# Side-chain swaps in a minibinder against profilin-1

The target is profilin-1, an actin-binding protein from Caenorhabditis elegans. Its site lies mainly across the helices near the two ends of its chain and faces helices 2 and 3 of a 67-residue minibinder.

Target sequence: MSGWNAYIDTMTAAAPSIKRCAIVGAADGSVWARTEADNVFKASEEELKTFVALFNDVTQVPAKGADIEGVHYVVPRTEESLIFGKKENTGFFAVKTKSAVLIAVYEGPNEVAAQVRKAVESMQTYLNNAGY

Starting binder: SRRSLEEVAREIERELERLRRSGKPELQRLYNFFDTMFRIALENGATAEDIEALLRALERQAREAEQ

This is the structural model for those sequences.
């Protein structure tokens, strides 16, 4: 089994509010690993290619919002390597590393969002330190 | 058979301690990451099954780094 699937399992175990997540290539949005089975991360290749390109200029994202899994999110804030999207009682955090983008879709209030952010930033740090 | 949260937590702590004492940079990075994720899981009220999932992920990644 590839090491990438283990990281998906780690994310959902550490932050159960994450309902779906994926690790995709930063250059083209190709899926390296994702949640499967009853919680399949369902984003098309075209959508993921468009999504990862948002990191080319994150300052433009709040004005446009972001689409993932066919859902449109308001993006209240970004950082150089982080996009936070909200829709009703759901949201996502996406973080960029040298080679990858980690996307975590969660449900819950602001306290949950903080927990998800901690988990995705920890993975971002680990992947960067490991050369990805 | 299912194990209690205490049993699984003790097991992951043993594996984390083994990684912490290693002299290998890759294992130290795994320690830092999984120790952080373990603490986040506990803060979120993790079950024994959640911690067991963390342990299995850690074991797999540690084996790969030790090759």
């Amino acid at each position: 089994m590839s090491g990438w699937n283990a990281y998906i399992d780690t994310m959902t175990a550490a932050a159960p509010s994450i309902k779906r997540c994926a690790i995709v290539g930063a250059a083209d949005g190709s899926v390296w690993a994702r949640t499967e089975a009853d919680n399949v991360f369902k984003a098309s290749e075209e959508e993921l290619k468009t999504f990862v390109a948002l990191f080319n200029d994150v300052t433009q994202v709040p004005a446009k919002g972001a689409d993932i899994e066919g859902v449109h999110y308001v993006v209240p804030r970004t950082e150089e390597s982080l996009i936070f999207g909200k829709k009703e009682n759901t949201g996502f955090f996406a973080v960029k590393t040298k080679s990858a983008v980690l996307i975590a879709v969660y449900e819950g209030p602001n306290e949950v969002a903080a927990q998800v952010r901690k988990a995705v930033e920890s993975m971002q740090t680990y992947l960067n330190n490991a050369g990805y | 058979s299912r194990r209690s949260l205490e049993e699984v937590a003790r097991e992951i702590e043993r594996e984390l301690e083994r990684l912490r004492r290693s002299g290998k940079p890759e294992l130290q990075r795994l320690y830092n990451f999984f120790d952080t994720m373990f603490r986040i899981a506990l803060e979120n009220g993790a079950t024994a099954e959640d911690i067991e999932a963390l342990l299995r992920a850690l074991e797999r990644q540690a084996r790969e780094a030790e090759q």

Every structure and outcome here comes from computation, and none has been measured at the bench. Each variant is made from, and compared with, the incumbent, meaning the best design so far. Swaps are always in the binder.

## F33W/M37S

With F33W/M37S, computed binding goes down sharply. In the starting helix 2, F33 lies against target Y7, T10, S122, M123 and Y126, while M37 meets target T10, A14 and A119. The variant cannot be placed reliably. Enlarging one hydrophobic side chain while making its neighbour small and polar plausibly disrupts the interface core. The starting design remains the incumbent.

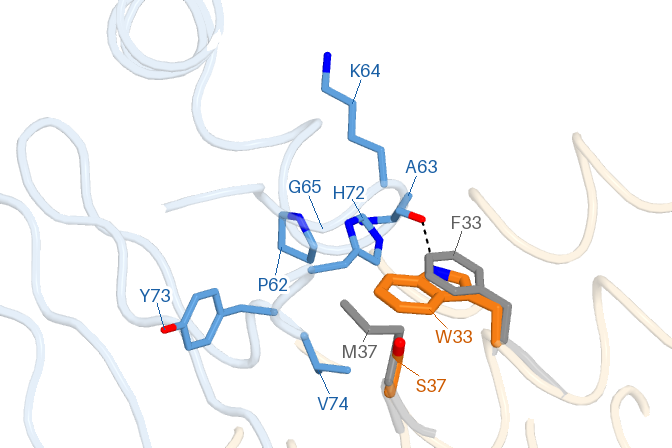
F33W/M37S with the old binder laid onto the new pose, showing old side chains in gray, new ones in orange and target residues, including P62, K64 and Y73, in blue. The close-ups each come from a single predicted structure, whose polar contacts are dashed; the description keeps to bonds found in a majority of the models.

## A53K

A53K raises computed binding. On helix 3, alanine only grazes target A13, whereas lysine lies along target D9 and A13 and hydrogen bonds to T12. Its length probably extends the interface, and its positive charge suits the nearby aspartate. This variant becomes the incumbent.

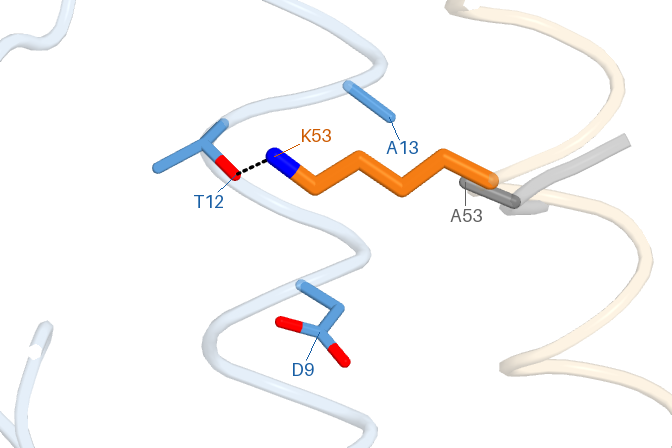
A53K beside target D9, T12 and A13.

## D50Q/Q61L

Computed binding goes up substantially with D50Q/Q61L. On helix 3, Q50 rests against target P16, which the aspartate only brushed. L61 gives up glutamine's hydrogen bond to target Y7 but still meets G3, A6 and Y7, a largely nonpolar patch that may prefer leucine. Binder I40 also gains target A119. Neither swap is tested alone, and both are carried forward.

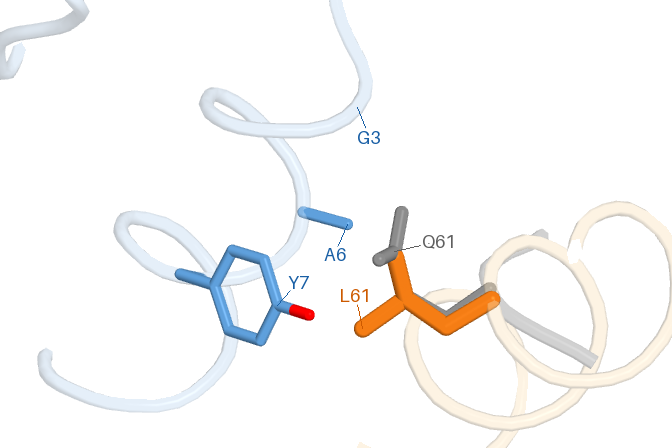
Q61L beside target G3, A6 and Y7.

## N44T

N44T leaves computed binding about level. Threonine keeps this helix 2 position's hydrogen bond to the target A14 backbone and its contact with Q115, but loses P16. Elsewhere, binder K53 gains a salt bridge to target D9, and binder I40 leaves target A14. The preserved hydrogen bond may explain the tolerance. The incumbent keeps N44.

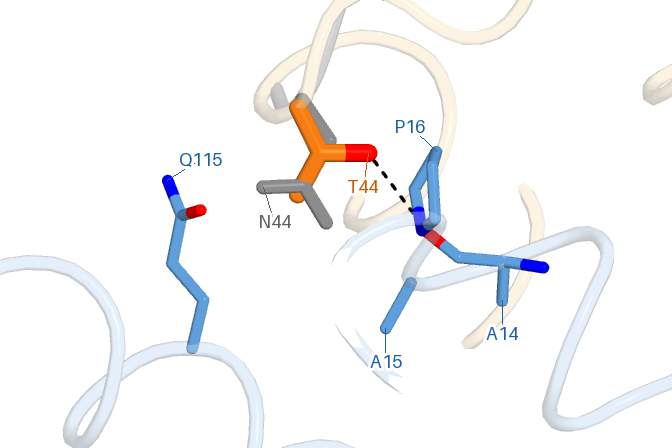
N44T with target A14, A15, P16 and Q115.

## R29N/F34S

After R29N/F34S, computed binding is essentially unchanged. On helix 2, N29 loses arginine's contact with target A130 but adds hydrogen bonds to target N129 and the Y126 backbone. S34 has no steady partner, whereas phenylalanine touched target T10. Gains and losses may cancel, or both positions may matter little. Neither swap is kept.

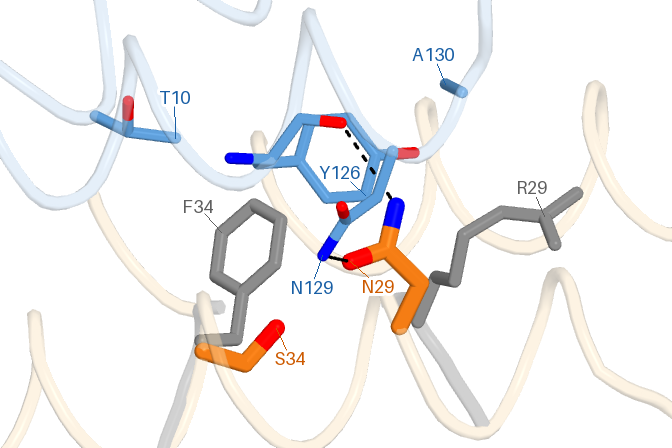
R29N/F34S with target T10, Y126, N129 and A130.

## M37N/N44L

M37N/N44L lowers computed binding. Binder N37 hydrogen bonds to target S122 but loses methionine's contacts with target M11 and A119. Binder L44 meets target A15, P16 and Q115, yet its side chain cannot hydrogen bond to the A14 backbone. Either a polar group in the core or that missing bond could be responsible, and the incumbent stands.

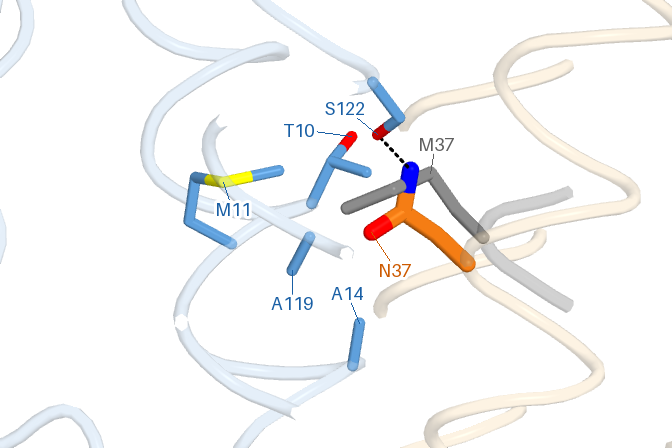
M37N among target T10, M11, A14, A119 and S122.

## E43Q/K53W

Computed binding drops with E43Q/K53W. On helix 2, neutral Q43 forfeits the salt bridge to target K118 and only skims Q115. Binder W53 retains target A13 but loses D9. Each swap removes a charge facing an opposite charge on the target, a possible cause, though their effects cannot be separated. Both are discarded.

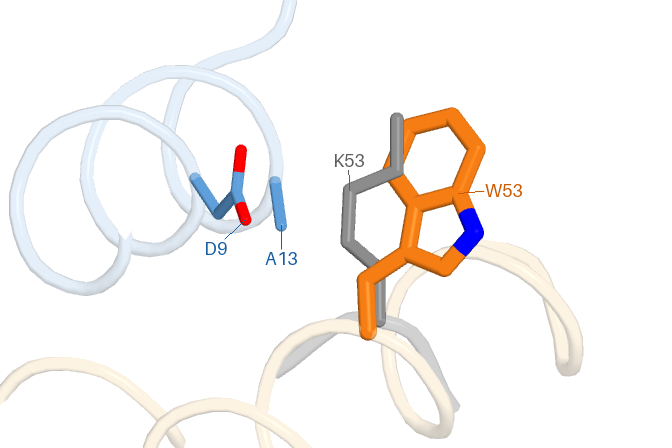
K53W beside target D9 and A13.

## I40W/N44H

I40W/N44H sends computed binding far down. On helix 2, W40 gains target A15 and Q115 but leaves A119. Binder H44 hydrogen bonds to target Q115 in place of the A14 backbone. Binder F33 and M37 also lose target Y7 and M11, respectively, suggesting that the two bulkier side chains unsettle the helix. The incumbent is retained.

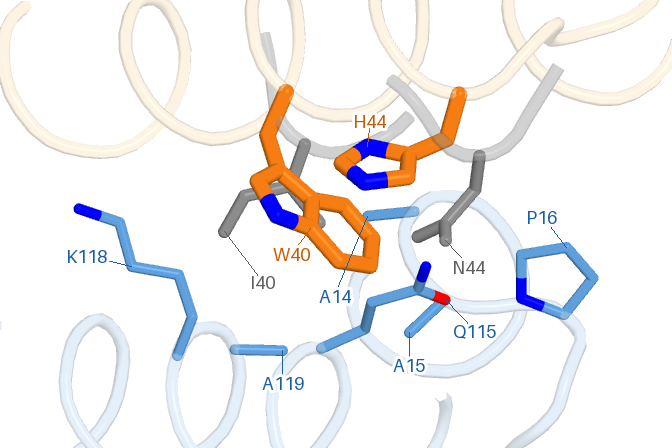
I40W/N44H with target A14, A15, P16, Q115, K118 and A119.

## M37I/L61P

A large fall in computed binding follows M37I/L61P. Binder I37 keeps target T10, A14 and A119 but misses M11. Binder P61 merely grazes target Y7 and Y126, where leucine covered G3, A6 and Y7. Proline lacks a backbone amide hydrogen and probably distorts helix 3, although isoleucine may contribute to the loss. Neither swap is adopted.

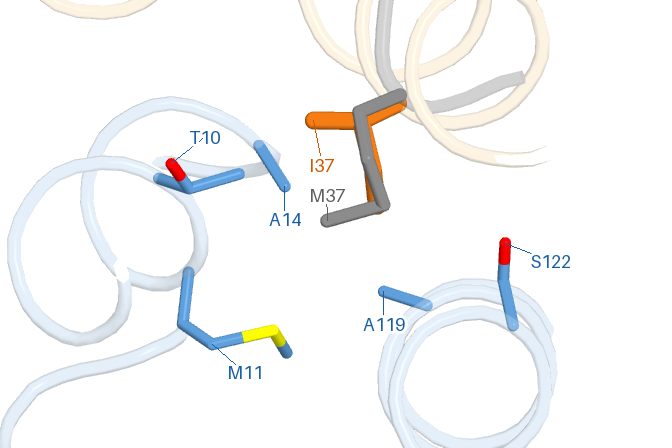
M37I among target T10, M11, A14, A119 and S122.

## T36S

Computed binding holds steady with T36S. On helix 2, serine hydrogen bonds to target S122, which threonine hardly reached, while binder L61 loses target G3. A new hydrogen bond may bring little when it replaces bonds to water. The incumbent keeps T36.

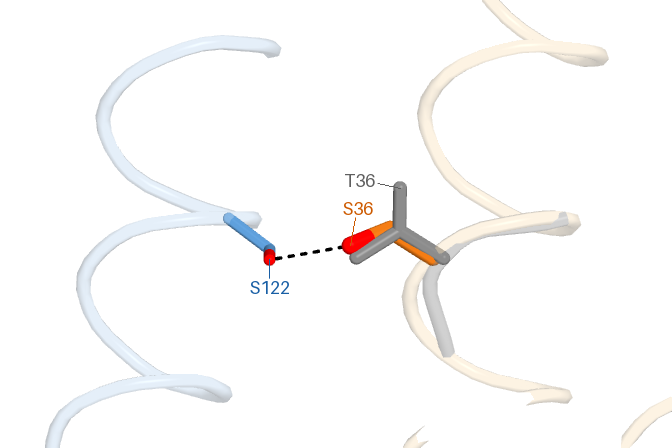
T36S beside target S122.

## L30Y/F33I

With L30Y/F33I, computed binding goes down. On helix 2, leucine sat against target Y126, but Y30 only brushes it and Y7. Binder I33 keeps target M123 and Y126 while losing Y7, T10 and S122. Isoleucine seems too short to span both target helices as the phenyl ring does, though either swap could be costly. Both are dropped.

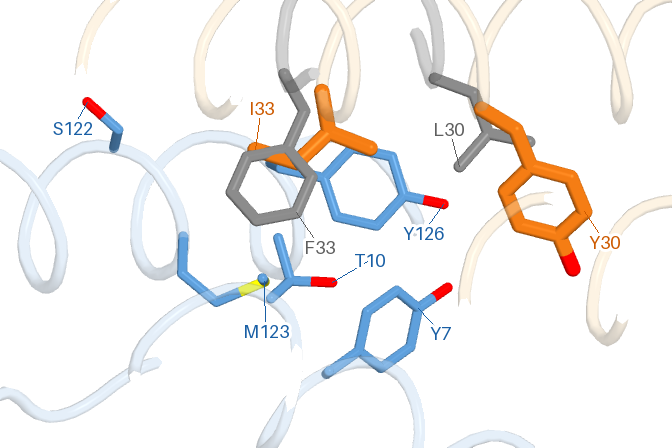
L30Y/F33I with target Y7, T10, S122, M123 and Y126.

## I40Y/A41G

I40Y/A41G nudges computed binding up. Binder Y40 meets target A14, K118 and A119, just as isoleucine did, while G41 touches target A14 more lightly than alanine. Losses elsewhere include the salt bridge from binder E43 to target K118, although binder Q50 gains target A13. The contacts do not clearly explain this slight gain. The variant becomes the incumbent.

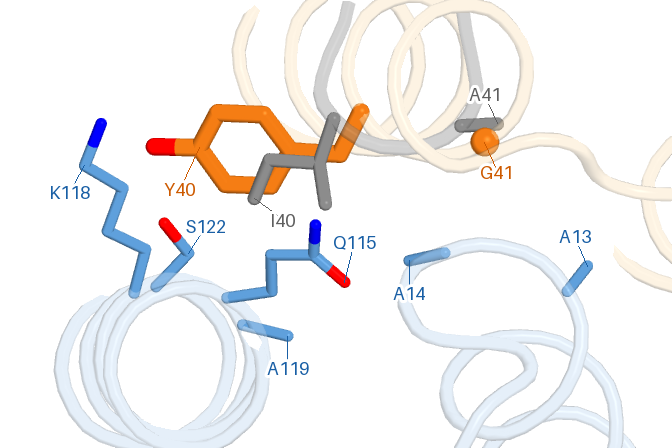
I40Y/A41G with target A13, A14, Q115, K118, A119 and S122.

## N44Q/K53H

Computed binding declines with N44Q/K53H. Binder Q44 stays against target P16 and Q115 but loses the hydrogen bond to the A14 backbone, perhaps because its extra methylene misplaces the amide. Binder H53 still contacts target D9, although histidine is mostly uncharged at neutral pH. Either change could matter, and neither is kept.

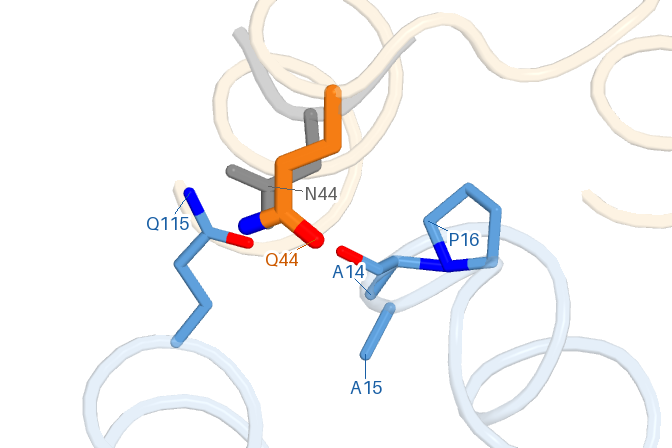
N44Q with target A14, A15, P16 and Q115.

## A57M/R60N

A57M/R60N brings computed binding down. On helix 3, M57 reaches target Y7 as well as A6, while N60 loses arginine's hydrogen bond to the target S2 backbone. Binder F33 also loses target Y7 and S122, so crowding by methionine is a possible cause alongside the lost bond. The incumbent stays.

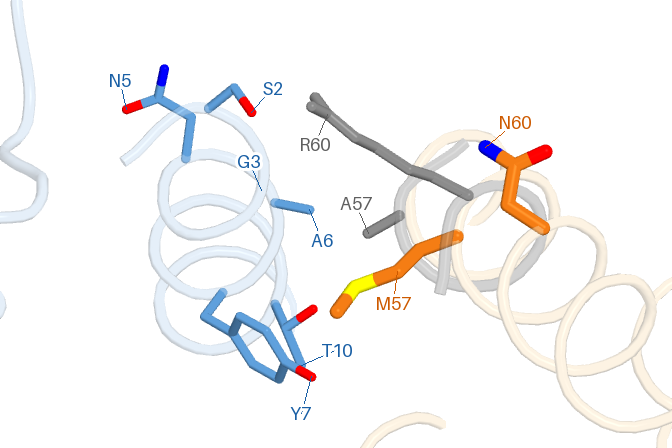
A57M/R60N with target S2, G3, N5, A6, Y7 and T10.

## The final design: I40Y/A41G/D50Q/A53K/Q61L

The best design overall carries these five swaps, and its computed binding is far above that of the start.

Final binder: SRRSLEEVAREIERELERLRRSGKPELQRLYNFFDTMFRYGLENGATAEQIEKLLRALERLAREAEQ

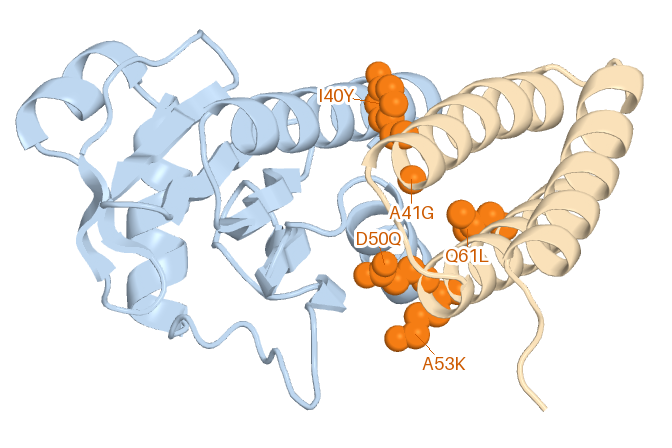
The final complex, with the target in pale blue, the binder in pale orange and side chains that differ from the start as orange spheres.

## What the predictions favor

The predictions favor a hydrophobic core on binder helix 2, with F33 and M37 bridging the two target helices and isoleucine or tyrosine at 40. Position 44 appears to suit a short polar side chain, asparagine or threonine, that hydrogen bonds to the target A14 backbone. On binder helix 3, they favor lysine at 53 near target D9, and Q50 together with L61, the leucine covering target A6 and Y7.

The changes to avoid all come from paired swaps, so individual blame is uncertain. In the binder, the predictions disfavor replacing F33 or M37, tryptophan at 40, side chains at 44 that lose the backbone bond, aromatic rings at 53, methionine at 57 with loss of R60, and proline at 61.